# Substitutions in a minibinder against VapB2

The target is the putative antitoxin VapB2 from *Pyrococcus abyssi*.

Target sequence: MSKTITIADDVYYELVKMKGNKSFSELLRELIGKKKKGNLDILMIAFGTMSEEEVKEFKKKIKEVEEWINSWTPVS

Starting binder sequence: SSELAVKIVAKFLLNLAERFMEKLREQGVSPKKVKKTMERILKIIDEATKPPHPKPKEVAKAIDKMMAEVEKAAN

Here is the predicted structure of the unmutated complex.
């Protein structure tokens, strides 16, 4: 079962850009989703379409940041 | 590009910055120096979230700059 909605053209364009190769239903589920996993999934949605290499590089950066912050030792 | 995308990226970076400030406080960094460091980080975030739209590489660069400011404040 599906429903039809009417949205402004500028909103449509933004959704298409954020959607990439996903369906609109997939995008909307992600945006409405009650589960936000470590903010990274939400951030990837905000970047919109990314190449596989851009995704890999950014995820690697985030892993490096998490390792860096967890490695901090209080100075005594 | 979009106002929503900018807000999402800014929120991500602000949450990360607060985590960094908590680490500085745990290191015993003075409240004055923590405040100054956060002010510098806020400028980095503002520049990384300027139009046209947030790009992954620019956000990654901003994170590197934020980490550098934190390390400077801890030393």
């Amino acid at each position: 079962m599906s429903k039809t909605i009417t949205i402004a053209d500028d909103v449509y364009y933004e959704l298409v850009k954020m959607k990439g190769n996903k369906s609109f239903s997939e995008l909307l589920r992600e945006l409405i989703g009650k589960k936000k996993k470590g903010n990274l999934d939400i951030l990837m949605i905000a970047f919109g379409t990314m190449s596989e290499e851009e995704v890999k590089e950014f995820k690697k950066k985030i892993k490096e940041v998490e390792e860096w912050i967890n490695s901090w030792t209080p100075v005594s | 590009s979009s106002e929503l995308a900018v807000k999402i990226v800014a929120k991500f970076l602000l949450n990360l910055a607060e985590r960094f400030m908590e680490k500085l406080r745990e290191q015993g960094v003075s409240p004055k120096k923590v405040k100054k460091t956060m002010e510098r980080i806020l400028k980095i975030i503002d520049e990384a979230t300027k139009p046209p739209h947030p790009k992954p590489k620019e956000v990654a660069k901003a994170i590197d700059k934020m980490m550098a400011e934190v390390e400077k404040a801890a030393n």

All structures and changes in binding described here are computed predictions, not laboratory measurements.

## Helix 3 and the target's aromatic residues

P56M, in binder helix 3, is predicted to be harmless but brings no gain, and is not kept. Pro56 rests against target Phe47 and Met50. The longer methionine also reaches target Glu54 and Phe58, but broader contact here does not make a better design.

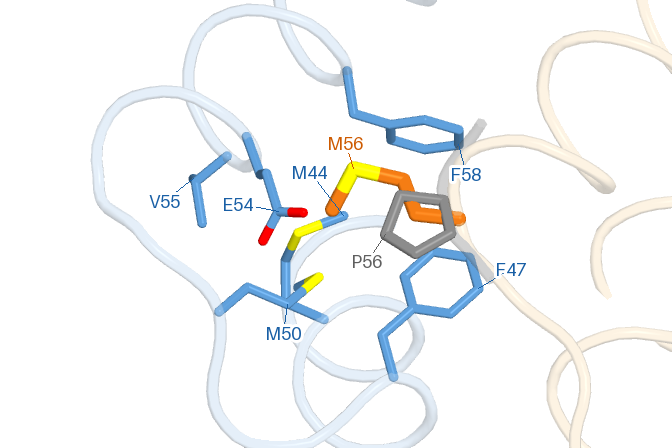
P56M, with the old side chain in gray, the new one in orange and target residues, including Phe47, Met50 and Phe58, in blue. These views use one predicted model apiece and draw its polar contacts as dashes; some don't hold up in repeat predictions, and the text doesn't count them.

E71D, further along helix 3, is expected to reduce affinity slightly and is set aside. The shorter aspartate still touches target Trp68 but loses the glutamate's hydrogen bond to it, which may be the cost in this background.

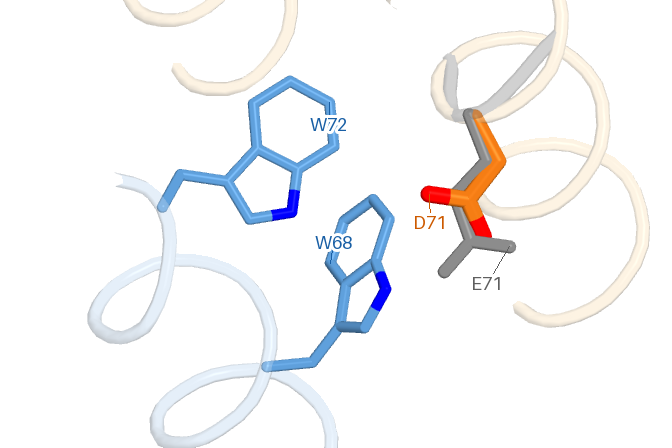
E71D beside target Trp68 and Trp72, with the old binder overlaid on the new pose.

Together, N15P, Q27N, K35E and E71D are predicted to improve binding, giving the best design so far. Binder Asp71 now hydrogen-bonds to target Trp72. In helix 1, Asn27 stays against target Trp72 and Pro74 but loses the glutamine's bond to the Thr73 backbone. Binder Pro15 and Glu35 make no lasting contact. No single substitution can be credited.

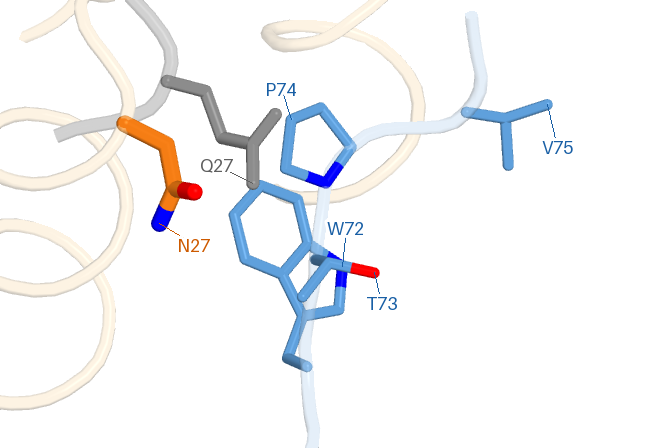
Q27N beside target Trp72, Thr73, Pro74 and Val75.

## The hydrophobic face

The combination of I8Y, F12I, P54W and D71M is predicted to be very harmful and is dropped. Binder Ile8, Phe12 and Pro54 normally cover a nonpolar target surface that includes Leu43, Ala46 and Phe47. Reshaping them may spoil the fit, but the new design cannot be placed reliably enough to tell.

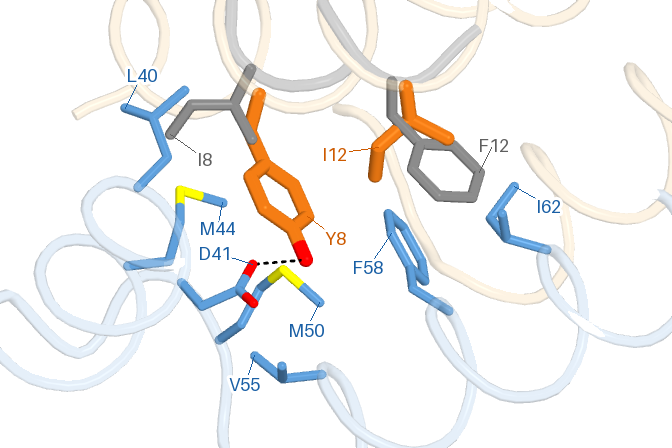
I8Y and F12I near target Leu40, Met44 and Phe58, with the old binder overlaid on the new pose.

A design with H53S, V59I, M67L and A74L is expected to reduce affinity sharply and is also dropped. His53 lies in a binder loop, while the helix 3 positions meet the target's Phe47, Phe58, Trp68 and Trp72 rings. Staying hydrophobic may not suffice there, although the binding geometry is too uncertain to assign blame.

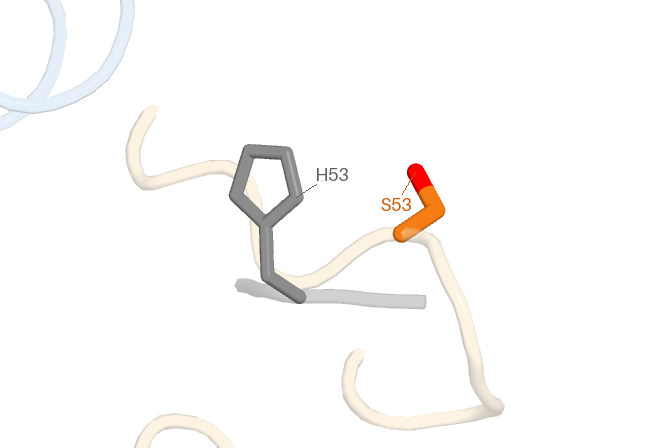
H53S, with the old binder overlaid on the new pose and no target residue close enough to draw.

## The loop before helix 3 and the start of helix 1

P52A is predicted to be slightly helpful and is carried forward. The loop proline has no stable target contact, and alanine only grazes target Lys17. A less constrained loop is one possible reason, but the contacts reveal little.

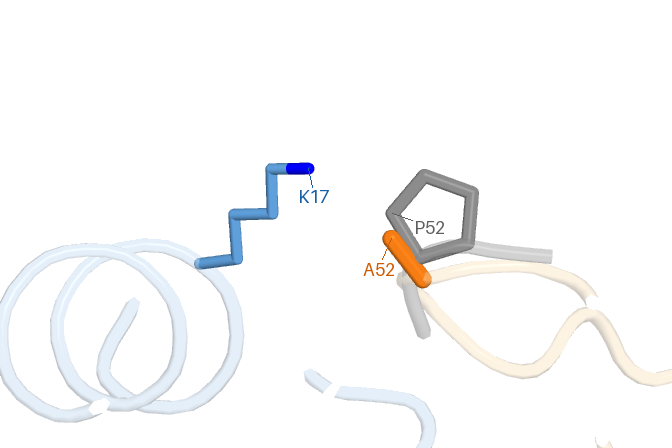
P52A near target Lys17, with the old binder overlaid on the new pose.

R25K, R40K, A52P and E58G are together predicted to impair binding and are not retained. Only the restored Pro52 contacts the target, through a backbone hydrogen bond to Lys17. Elsewhere, binder Ile8 leaves target Leu43, and binder Pro54 leaves target Ala46 and Phe47. Undoing P52A may account for part of the decline.

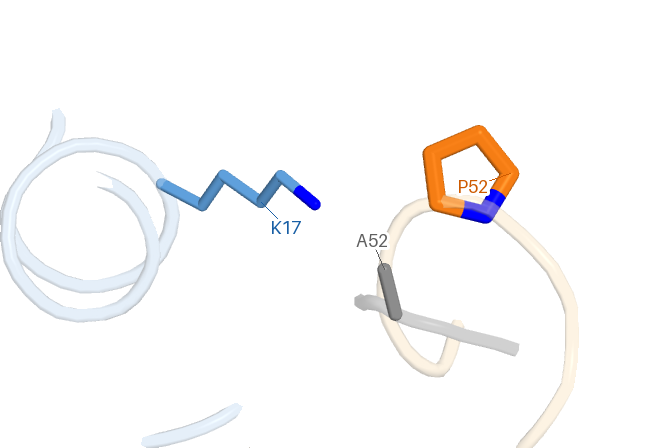
A52P beside target Lys17.

E3K, early in helix 1, is expected to reduce affinity, so Glu3 stays. The glutamate brushes target Glu14, whereas lysine brushes target Asp10 without forming a salt bridge. Binder Pro54 again loses its packing. A positive charge near these acids brings no evident benefit.

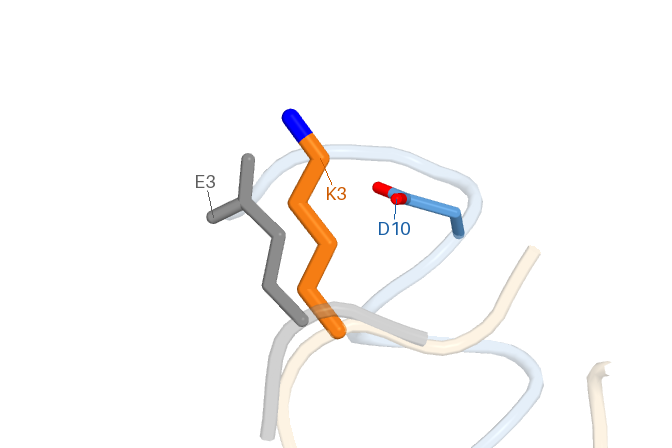
E3K near target Asp10.

The loop substitution H53Q is predicted to be harmless, leaving the best design so far unchanged. Histidine lies against target Lys17 and hydrogen-bonds to the Phe47 backbone. Glutamine bonds to the backbone of both target Ala46 and Phe47, suggesting that either polar side chain can serve.

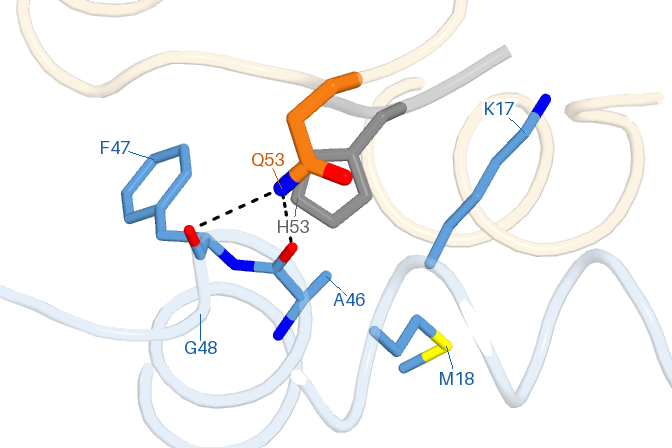
H53Q near target Lys17, Ala46 and Phe47.

Pairing E3K with A10K is expected to leave affinity about the same, and neither is adopted. Neither lysine engages the target steadily. New packing, including binder Leu4 on target Val11 and binder Val9 on target Leu43, may offset E3K. Binder Pro54 detaches here too, so that loss alone cannot explain the earlier declines.

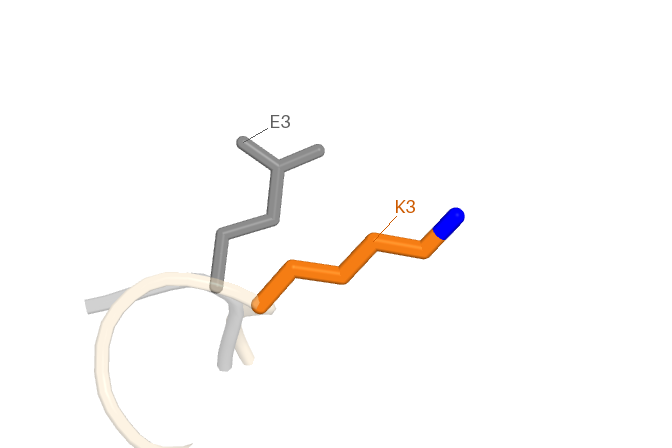
E3K, with no target residue close enough to draw.

## Around target Trp68

The reversion D71E is predicted to be harmful, and Asp71 remains. Aspartate only skims target Trp68 and Trp72 in the best design so far, while glutamate regains its hydrogen bond and packing with Trp68. Binder Ile63, however, loses target Val65. Since glutamate is slightly favored in the starting design, the preference appears to depend on the surrounding sequence.

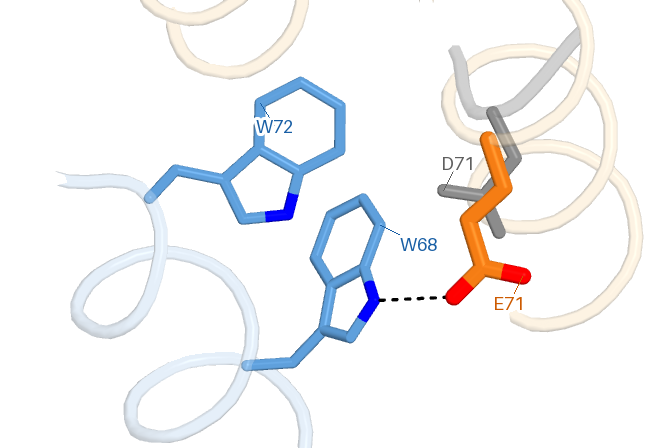
D71E beside target Trp68 and Trp72.

F20I, in helix 1, is predicted to impair binding severely and is rejected. The phenylalanine ring spans target Val65, Trp68 and Ile69. The smaller, branched isoleucine no longer reaches Val65, and binder Leu24 loses target Trp72. A broad ring probably fills this hydrophobic patch and helps seat its neighbors.

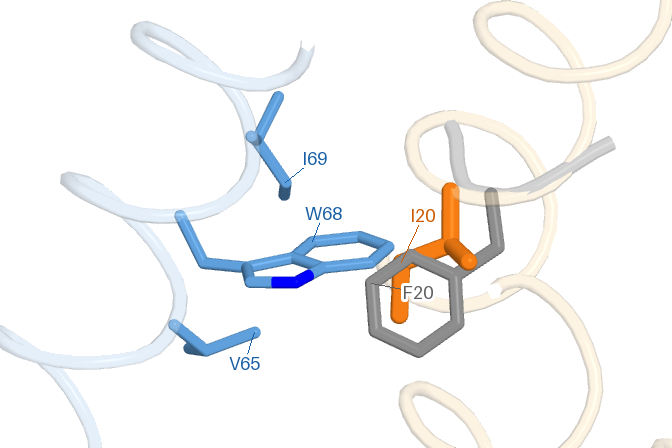
F20I against target Val65, Trp68 and Ile69.

Combining P15D, A52P, D64E and D71E is expected to reduce affinity, and the design is not kept. Binder Asp15 and Glu71 gain hydrogen bonds to target Asn39 and Trp68, respectively, and binder Glu64 preserves the salt bridge to target Lys61. However, binder Ile8 and Phe12 lose some packing, and the reversions at 52 and 71 may also contribute.

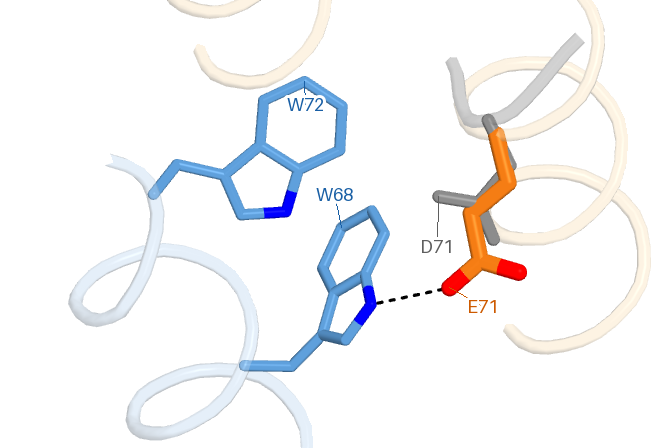
D71E next to target Trp68 and Trp72.

## Along helices 1 and 3 and their adjoining loops

S2I, I8V, V9M and A52K are jointly predicted to be very harmful and are discarded. They remove the Ser2 hydroxyl, a likely partner for target Glu14, and shorten Ile8, which sits against target Ile42, Leu43 and Ala46. Either could matter, but no dependable arrangement of the complex emerges.

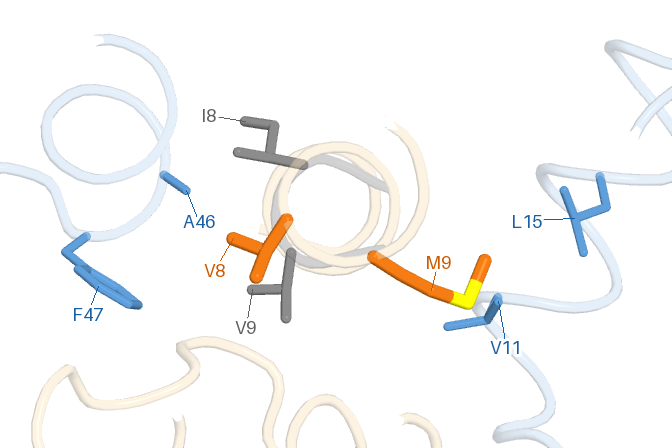
I8V and V9M near target Val11, Leu15, Ala46 and Phe47, with the old binder overlaid on the new pose.

A60Y with D64Y, both in helix 3, is predicted to impair binding and is not adopted. The tyrosines lie against target Lys61 and hydrogen-bond to target Glu57 and Glu64, respectively. These gains apparently fail to repay the lost salt bridge to Lys61 and the reduced packing of binder Phe12 and Pro54.

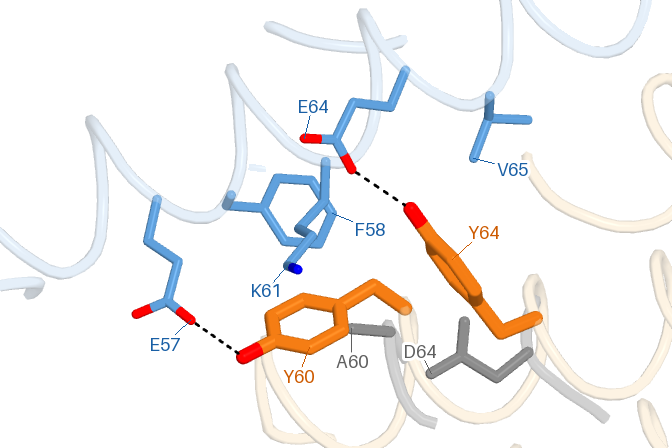
A60Y and D64Y near target Glu57, Phe58, Lys61 and Glu64.

E18D with E58G is expected to enhance affinity, and this becomes the best design so far. Neither position, in helices 1 and 3 respectively, holds a target contact before or after. The contacts therefore do not explain the gain, and neither substitution is tested alone.

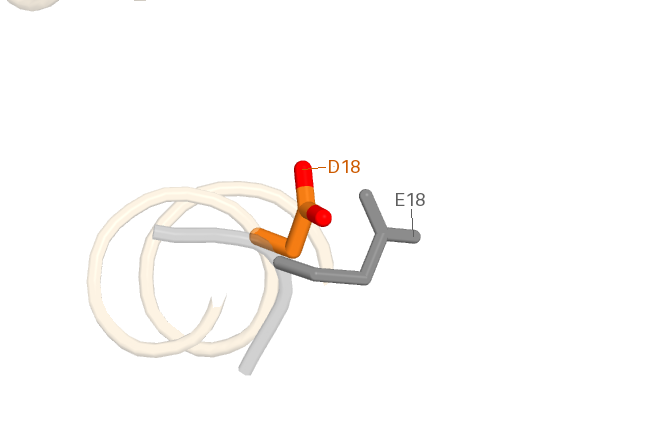
E18D, with no target residue close enough to draw.

I8Y and K11S, in helix 1, are together predicted to impair binding greatly and are dropped. Tyr8 keeps target Ile42 and Ala46 but trades Leu43 for Ile45. Ser11 keeps a backbone hydrogen bond to target Asn39 but lacks the lysine's packing there. The bulky ring may fit poorly, though the serine could share the blame.

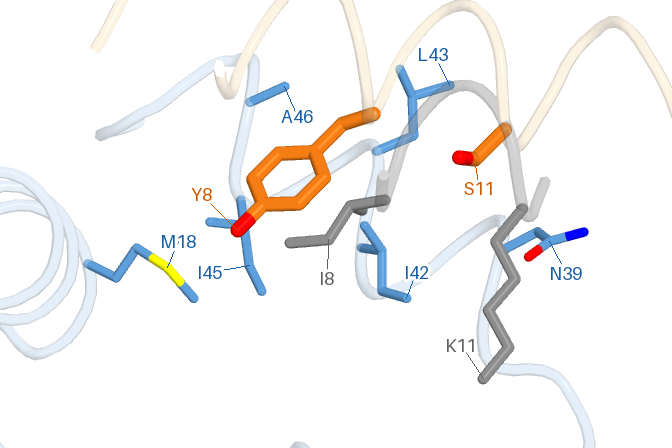
I8Y and K11S near target Asn39, Ile42, Leu43, Ile45 and Ala46.

A design carrying L4E, R19L, H53N and K55D is expected to reduce affinity steeply and is rejected. L4E puts a charge where leucine meets target Met18, and R19L removes a salt bridge to target Glu66 and a hydrogen bond to Asn70. The loop substitutions alter residues near target Phe47. With the binder's placement uncertain, the cause remains unresolved.

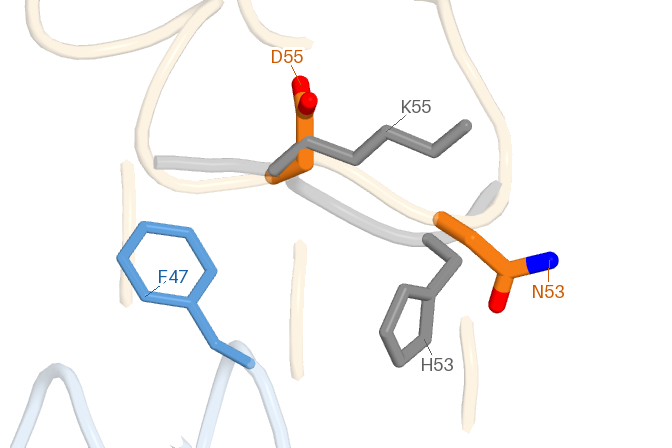
H53N and K55D near target Phe47, with the old binder overlaid on the new pose.

## The whole interface

The best design overall carries N15P, E18D, Q27N, K35E, P52A, E58G and E71D. It is predicted to bind far better than the starting design, with moderate confidence in the modelled interface.

Final binder sequence: SSELAVKIVAKFLLPLADRFMEKLRENGVSPKKVEKTMERILKIIDEATKPAHPKPKGVAKAIDKMMAEVDKAAN

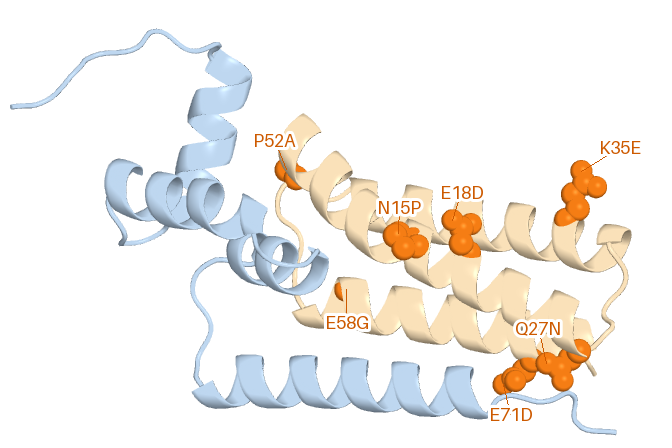
The final complex, with the target in pale blue, the binder in pale orange and side chains that differ from the start as orange spheres.

The predictions favor keeping a closely fitted hydrophobic face. On helix 1, this means an aliphatic Ile8 against target Ile42, Leu43 and Ala46, an aromatic Phe12 against target Leu40, Leu43 and Ile62, and, most clearly, Phe20 across target Val65, Trp68 and Ile69. Binder Pro54, Pro56 and Val59 cover the area around target Phe47, while binder Leu24, Met67, Val70 and Ala74 supply nonpolar packing around target Trp68 and Trp72.

Among polar contacts, the favored design pairs binder Arg19 with target Glu66 and binder Asp64 with target Lys61. Binder position 53 accepts histidine or glutamine as a partner for the target backbone, and position 71 prefers aspartate in the improved background.

The predictions argue against replacing the Phe20 ring with isoleucine, and against combinations that resize Ile8 or remove either salt bridge. Extra contacts alone are a poor guide, since the predicted gains come from substitutions at the edge of the interface or away from it, with the hydrophobic face left intact.